The starting design is a 79-residue minibinder that lays a strand and a helix against its target, thioredoxin.

Target sequence: MKPVELTDTNFTSEISEGLTLVDFWAPWCGPCRIIAPVIEELAGQYEGRVKVGKVNVDDNPQTSGQFRVMSIPTMILFKDGQPVEGMVGAQPKRAFESLLDKHLQPAVTN

Starting binder: GKPEREEFDIVIEKDGERFPLTIIREGDISTVYLMADGEVIAVFEMKAIKDEEKLREALRELAPFMKNAMEFYEERKRQ

This is the structural model for those sequences.
């Protein structure tokens, strides 16, 4: 499974419904390359529950500027078009799973 | 050749939280390592900022994101 390519043109419509995890990245970014396989795994693992997309910040300044992305990788989780969570940097896959699983269940934790 | 490389530590404080960082600057790019308990818990890159106060301000804006990384790290430790 591949993450969806998000651009200044399609970003708003692609994230408008449901949960979308967006990876802001650039080709020059070493840590971005480190987590790229993790992002691909998440796209497959959460298919049908969470859309996973990528924004190349060099090519899409409107989108990256809108969210004031100044460091990469930056991952923002959107719910029905609104940002609800953010992560910075390359982190273990479990960090992403914890974030996504939290938002796939009701907010009740015991 | 390699680009010139500088390595230094900064601790960012925001809202009672501390974020120890190791920064490696090579040319126009800085690699930032968020540290906890001697471990690297997140790694990211940003455009290099030479003015220290502007760099600190930029890093403080990341505090909510770094706090999330620290929280995920703390959850992992309990297992």
């Amino acid at each position: 499974m591949k993450p969806v390519e998000l651009t200044d043109t399609n970003f708003t419509s692609e994230i408008s419904e449901g949960l979308t995890l967006v990876d802001f990245w650039a080709p020059w970014c070493g840590p971005c390359r480190i987590i790229a396989p993790v992002i691909e795994e998440l796209a497959g693992q959460y298919e049908g529950r969470v859309k996973v997309g990528k924004v190349n910040v060099d090519d899409n300044p409107q989108t990256s500027g809108q969210f004031r992305v100044m460091s990469i990788p930056t991952m923002i989780l959107f719910k029905d078009g609104q940002p609800v969570e953010g992560m910075v940097g390359a982190q273990p896959k479990r960090a992403f799973e914890s974030l996504l699983d939290k938002h796939l269940q009701p907010a009740v934790t015991n | 050749g390699k680009p010139e490389r500088e390595e230094f530590d900064i601790v960012i404080e925001k809202d009672g939280e501390r974020f120890p960082l190791t920064i490696i600057r090579e040319g126009d790019i800085s690699t930032v390592y968020l540290m906890a308990d001697g471990e690297v818990i997140a790694v990211f890159e940003m455009k290099a900022i030479k003015d220290e106060e502007k760099l600190r301000e930029a890093l403080r804006e990341l505090a909510p994101f770094m706090k999330n990384a620290m929280e995920f790290y703390e959850e992992r430790k309990r297992q």

On the binder's strand, V43 and E45 form backbone hydrogen bonds with target A90 and I72, with F44 nestled between them. The binder's helix sets F65 and F72 against a largely nonpolar surface, while its E61 pairs with target R68. All structures and binding effects here are computed estimates that only experiments could confirm. Each round mutates the best design so far, called the template.

## Round 1: F44V + F72A

Both phenylalanines shrink: F44 rests on target S71, V88 and G89, and F72 on target M87, A95, S98 and L99. The calculation strongly disfavors the pair. The binder can no longer be placed reliably, probably because so much nonpolar surface is gone.

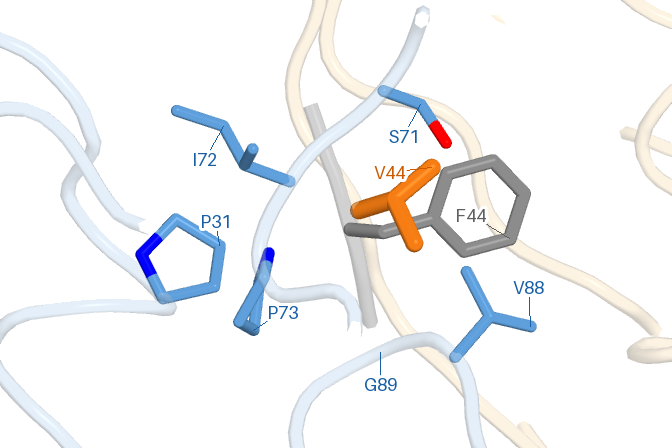
F44V near target S71, V88 and G89, with the old side chain gray, the new one orange and target residues blue. These views use one predicted model apiece and draw its polar contacts as dashes; the description keeps to bonds found in a majority of the models.

## Round 2: I41T + F44G + F65K

Alongside F44, this changes I41, which grazes target A90, and F65, which covers target G86, M87 and V88. The modelled interaction gets much weaker. The binder shifts, and G44 only skims the surface. K65 still meets target V88, but losing both rings likely removes important packing.

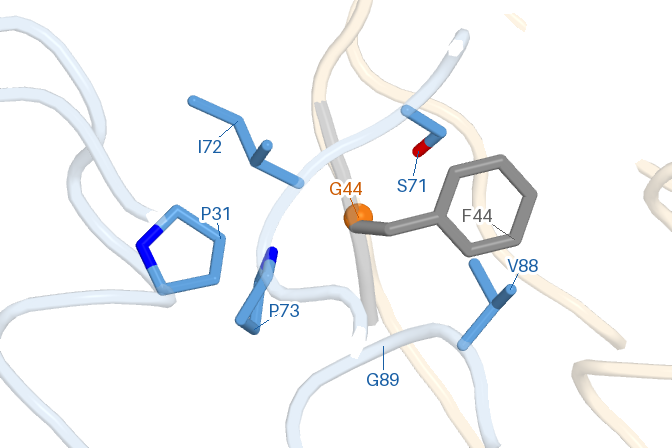
F44G beside target S71, P73 and G89.

## Round 3: E61S + N68E

Binder E61 forms a salt bridge with target R68, and binder N68 hydrogen-bonds to the backbone of target G86. These mutations are expected to hurt. Both interactions disappear, and the new glutamate sits near target E85, where like charges probably repel.

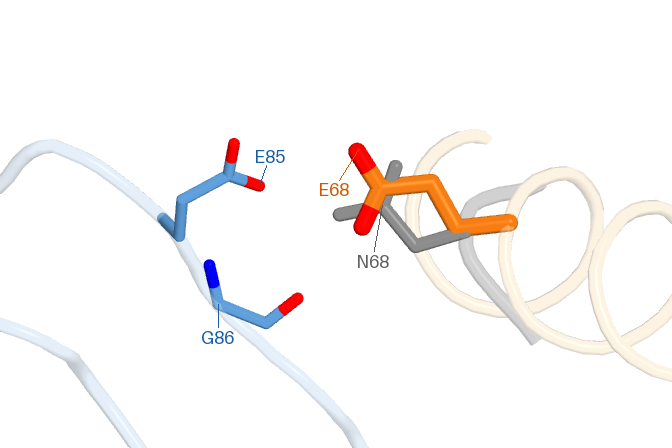
N68E beside target E85 and G86.

## Round 4: V43S + M66W + Q79W

V43 leans on target P31, M66 brushes target V88, and Q79 hydrogen-bonds to target R94. The variant is predicted to bind more weakly. S43 keeps valine's contacts, but neither tryptophan finds much to hold. Loss of the salt bridge to target R68 may contribute.

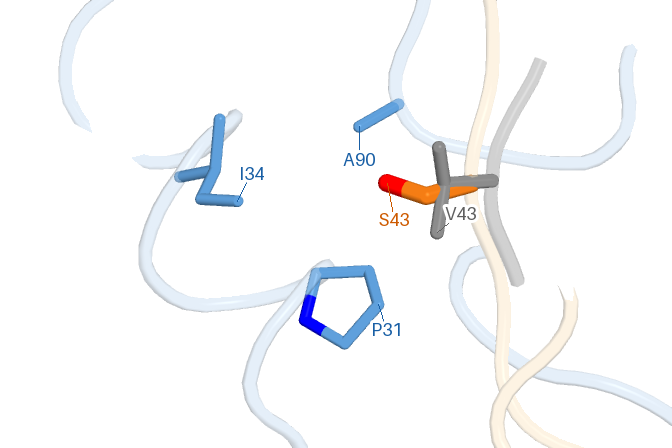
V43S with target P31, I34 and A90.

## Round 5: E53K + R76E

E53 has no lasting target contact, while R76 lies against another positive residue, target R94. The modelled interaction gets stronger, and both mutations enter the template. E76 forms a salt bridge with target R94, while K53 stays unengaged. Turning repulsion into attraction is the likely explanation, though the mutations are not tested separately.

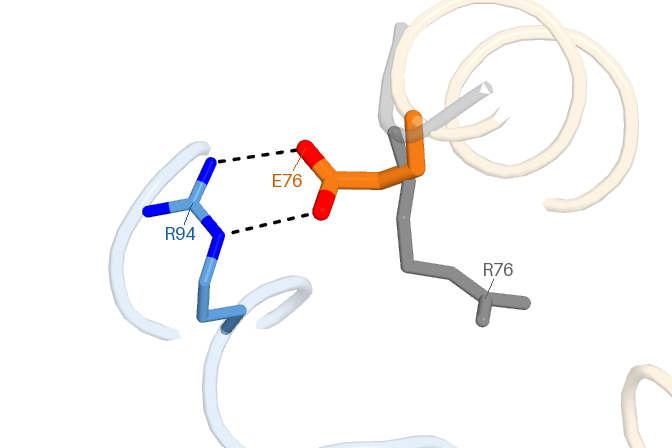
R76E next to target R94.

## Round 6: I41Q + E45S + L62S

I41 lightly meets target A90 and Q91, E45 rests on target C29 and P31, and L62 grazes target S71. Predicted binding is about the same, so the template stays. S45 keeps the backbone bond and touches target W28 and C29, while S62 hydrogen-bonds to target S71. Binder M46 loses its contact with that serine, so gains and losses may cancel.

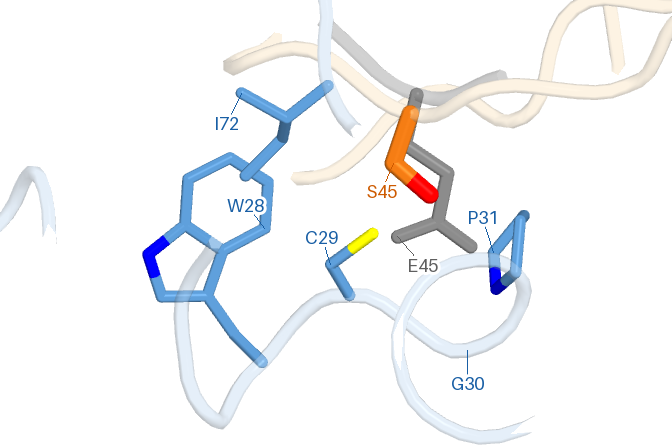
E45S among target W28, C29, P31 and I72.

## Round 7: F65W + F72Y + E76R

F65 covers target G86 through V88, F72 lies along target R94, A95 and S98, and E76 pairs with target R94. Predicted binding is far weaker. The new rings reach additional residues, including target I76 and E85, but binder R76 disengages. The lost salt bridge is a plausible cost, and the larger rings may also fit less well.

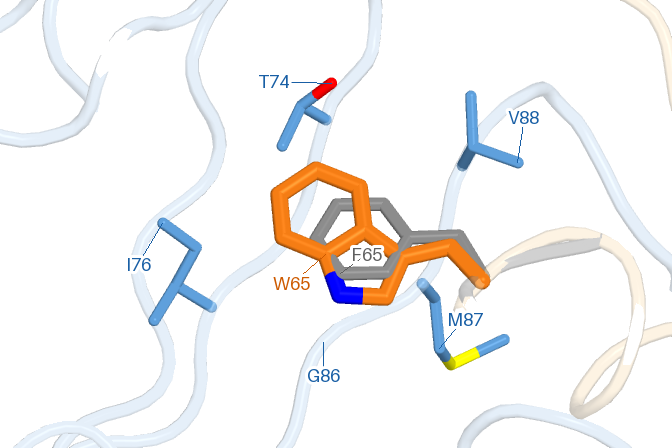
F65W against target T74, I76 and G86 through V88.

## Round 8: A58V + F65L + N68V

A58 makes no consistent contact, F65 sits over target G86 through V88, and N68 bonds to the backbone of target G86. The calculation favors this set, which becomes the template. V58 reaches target M70, L65 retains target G86 and V88, and V68 gives up the hydrogen bond. The added nonpolar contact may outweigh the losses.

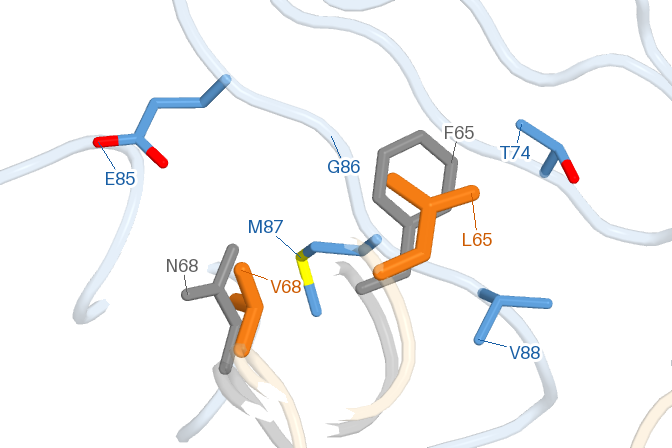
F65L + N68V near target E85 through V88.

## Round 9: V58P + F72Y

V58 touches target M70, and F72 rests on target R94, A95 and S98. The modelled interaction weakens. Y72 gains a hydrogen bond to target E85, but P58 loses the methionine contact. Proline, which lacks a backbone NH, may also disturb the helix.

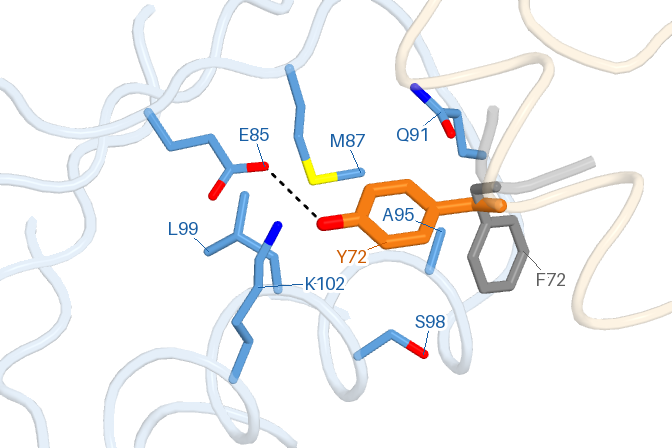
F72Y among target E85, M87, A95, S98 and L99.

## Round 10: I41N + V68Y + A69S

The old contacts are all light: I41 and A69 with target Q91, and V68 with target G86 and M87. This combination is disfavored by the calculation. Y68 settles against target M87 and L99 and bonds to the nearby backbone, while S69 hydrogen-bonds to target Q91. These added contacts do not explain the result.

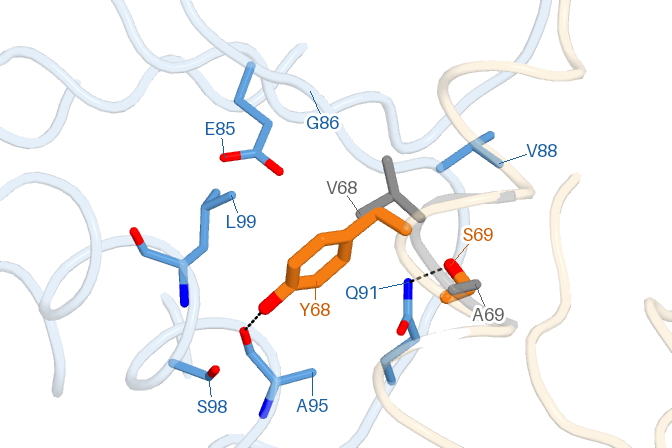
V68Y + A69S near target Q91, A95 and L99.

## Round 11: E45Q + L65H + F72Y

E45 meets target C29 and P31, L65 covers target G86 and V88, and F72 lies around target A95. Weaker binding is predicted. Q45 keeps the backbone pairing, and both H65 and Y72 add contact with target M87. The contacts offer no clear cause, though partly burying a polar histidine could be costly.

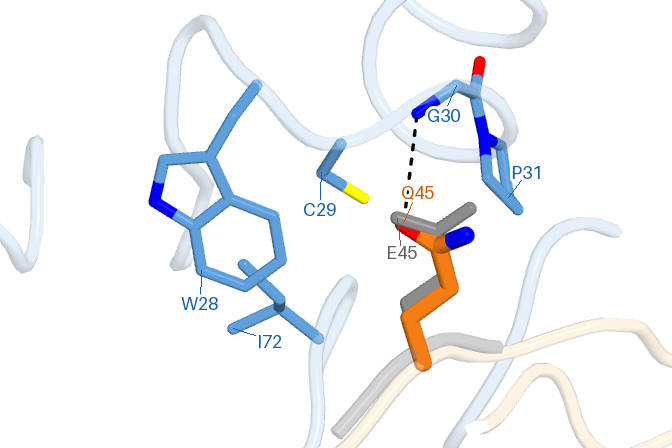
E45Q with target G30, P31 and I72.

## Round 12: E4S + L62Q + L65R

E4 has no stable contact, L62 rests on target S71, and L65 on target G86 and V88. The variant is predicted to bind more tightly and becomes the template.

Q62 hydrogen-bonds to the backbone of target R68. R65 stretches across target T74 and G86 through V88, bonds to the backbone of target F67 and R68, and makes a main-chain bond with target V88. Arginine probably suits this spot because its long stem can pack while its tip donates hydrogen bonds to carbonyl oxygens, though its share of the gain is not isolated.

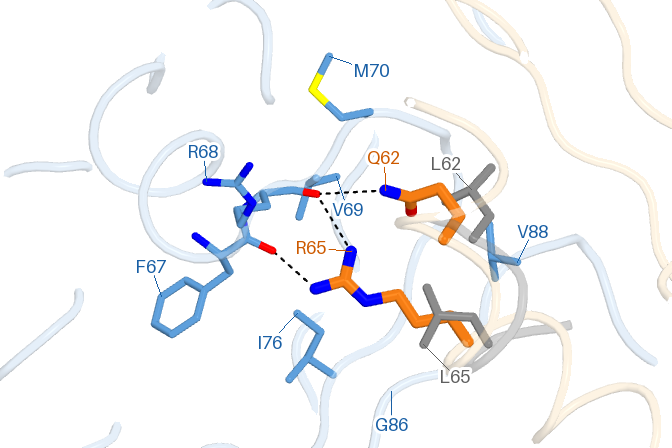
L65R + L62Q near target F67, R68, G86 and V88.

## Round 13: D9E + R65F + V68N

D9 is unengaged, R65 bonds to the backbone of target F67 and R68, and V68 now touches target M87. The changes are expected to hurt. F65 packs broadly and N68 bonds to target E85 and G86, but positions 62 and 65 lose their hydrogen bonds to the target backbone, which appears to be a poor trade.

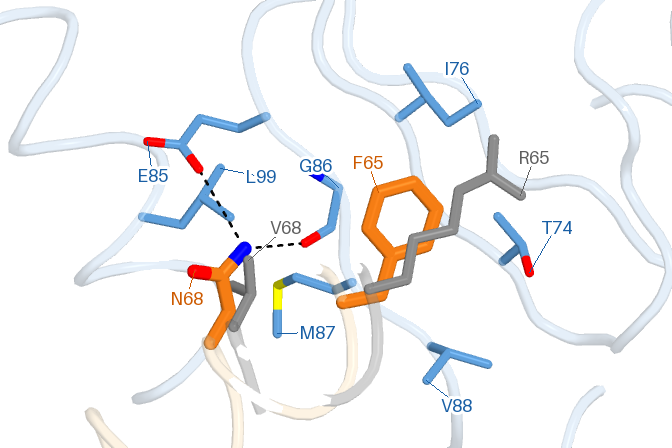
R65F + V68N near target T74, I76 and E85 through V88.

## Round 14: V43E + E45G + Q62L

V43 and E45 both touch target P31, and Q62 bonds to the backbone of target R68. The modelled interaction gets far weaker. Strand pairing survives, but G45 loses target C29 through P31, and L62 cannot make glutamine's hydrogen bond. A charge beside the target's proline and a flexible glycine in the strand may add to the cost.

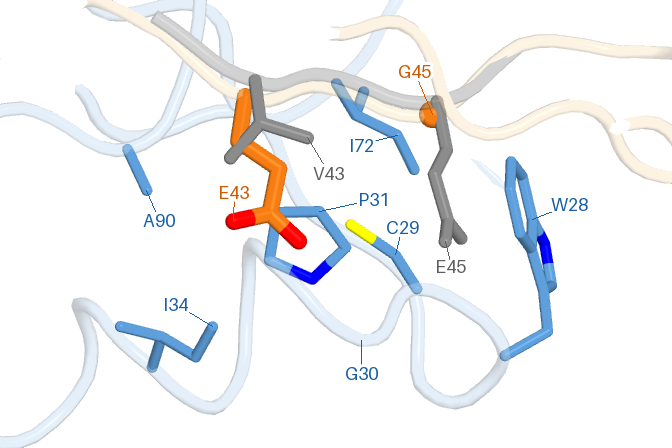
E45G + V43E with target C29, P31, I72 and A90.

## Round 15: E61Q + R65Y + F72E

E61 pairs with target R68, R65 bonds to the backbone there, and F72 covers target R94, A95 and S98. The calculation disfavors the variant. Y65 keeps much of arginine's network and E72 forms a salt bridge with target K102. That apparently fails to offset losing the ring at 72 and the links from 61 and 65 to target R68.

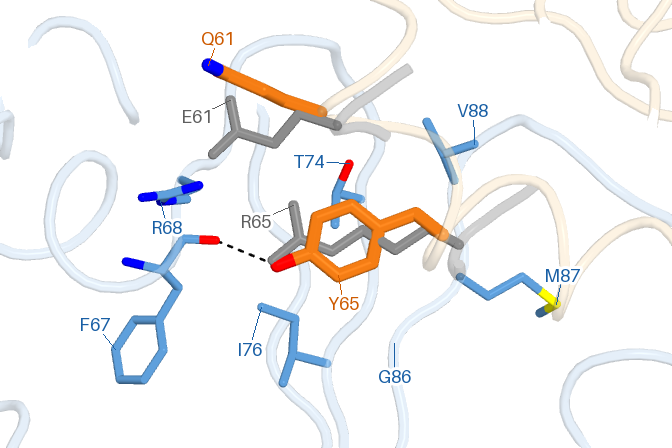
R65Y + E61Q near target F67, R68 and V88.

## Round 16: E61G + R65K + A69K

E61 and R65 both engage target R68, while A69 skims target M87, V88 and Q91. Predicted binding drops sharply. No dependable placement emerges, so any reason is tentative: lysine cannot reproduce arginine's hydrogen-bond geometry, glycine removes the salt bridge, and K69 may crowd the interface.

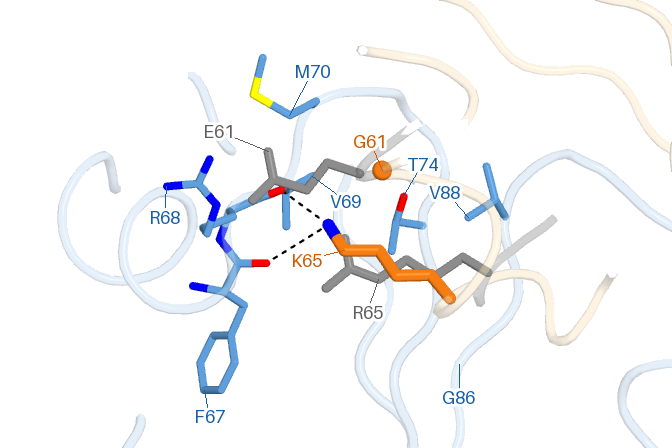
R65K + E61G with target F67, R68 and V88.

## Round 17: A42S + E45L + M46V

A42 grazes target V88 through Q91, E45 bonds to the backbone of target G30, and M46 rests on target S71. The modelled interaction gets weaker. S42 gains hydrogen bonds and L45 reaches target W28, but the bond to target G30 goes and V46 makes only faint contact. Binder Q62 and R65 also lose bonds to the target backbone, suggesting that strand changes can unsettle the helix.

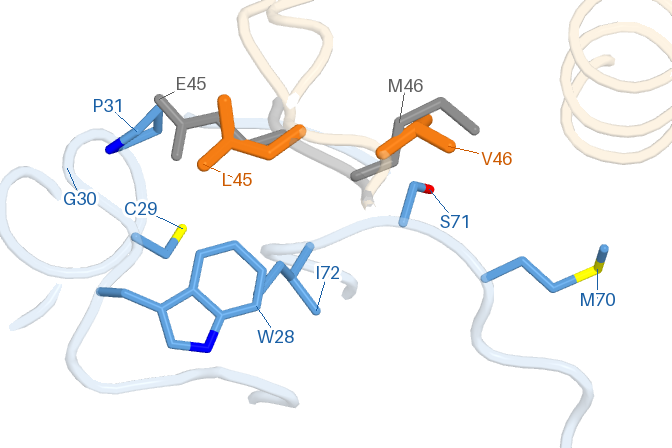
E45L + M46V near target W28, G30, P31 and S71.

## Round 18: V43E + R65F + E76R

V43 sits on target P31, R65 bonds to target F67 and R68, and E76 pairs with target R94. This set is expected to hurt badly. E43 keeps valine's contacts, but F65 offers only packing and R76 loses the salt bridge. Removing polar links at separate points along the helix probably compounds the damage.

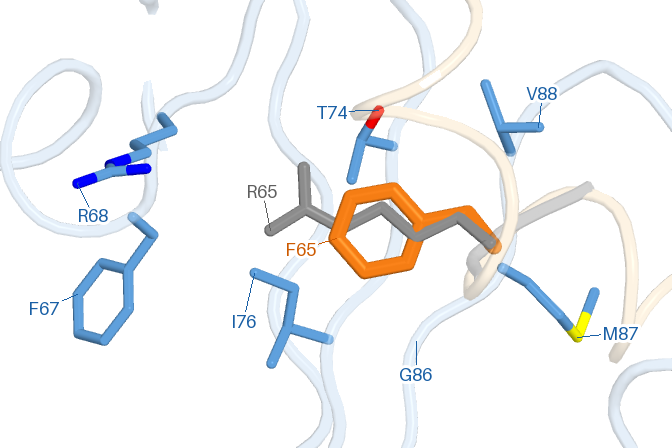
R65F among target F67, R68, T74 and V88.

## Round 19: V43S + K47Y + V58W

V43, K47 and V58 touch target P31, W28 and M70, respectively. The calculation heavily disfavors the result. Both aromatics keep those partners, but S43 loses target P31, and binder Q62 and R65 lose bonds to the target backbone. Bulky W58 may be nudging the helix out of position.

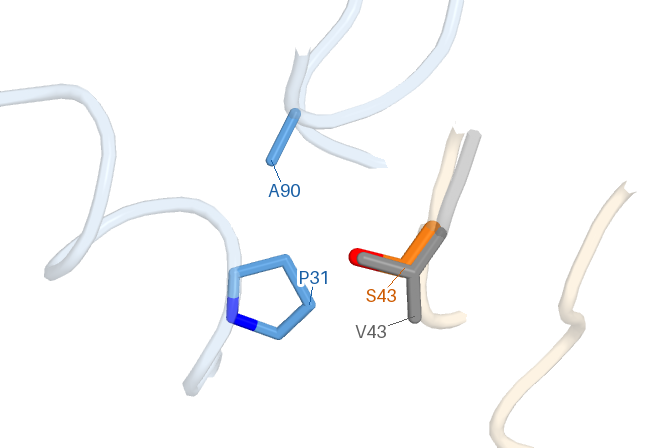
V43S beside target P31 and A90.

## The final design

The best design comes from round 12 and is predicted to bind far more tightly than the start. It carries E4S + E53K + A58V + L62Q + F65R + N68V + R76E, although S4 and K53 make no lasting target contact and may be passengers.

Final binder: GKPSREEFDIVIEKDGERFPLTIIREGDISTVYLMADGEVIAVFEMKAIKDEKKLREVLREQAPRMKVAMEFYEEEKRQ

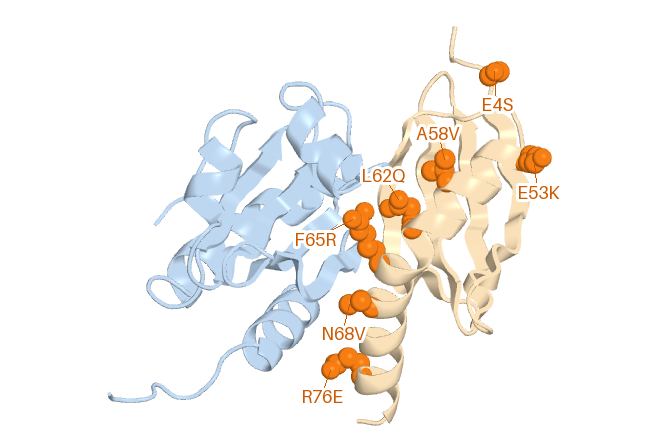
The final complex, with the target pale blue, the binder pale orange and side chains that differ from the start as orange spheres.

## What thioredoxin wants from a binder

The predictions favor a strand paired with the backbone of target I72 and A90, carrying nonpolar V43 against target P31 and aromatic F44 against target S71, V88 and G89. Glutamate suits binder position 45, though serine is tolerated in one combination.

Along the binder's helix, they favor compact nonpolar residues at 58 and 68, facing target M70 and M87, and phenylalanine at 72. Long hydrogen-bond donors, Q62 and R65, reach the backbone around target R68, while glutamates at 61 and 76 complement target R68 and R94.

The calculations argue against stripping the rings from binder positions 44 and 72, putting serine or glutamate at 43, adding proline or glycine to the helix, or placing like charges near target E85 and R94. Every variant with tyrosine at 72 also falls behind despite new contacts. Because the mutations come in groups, these preferences are inferences, but they suggest that matching charge and shape matters more than simply touching more of the target.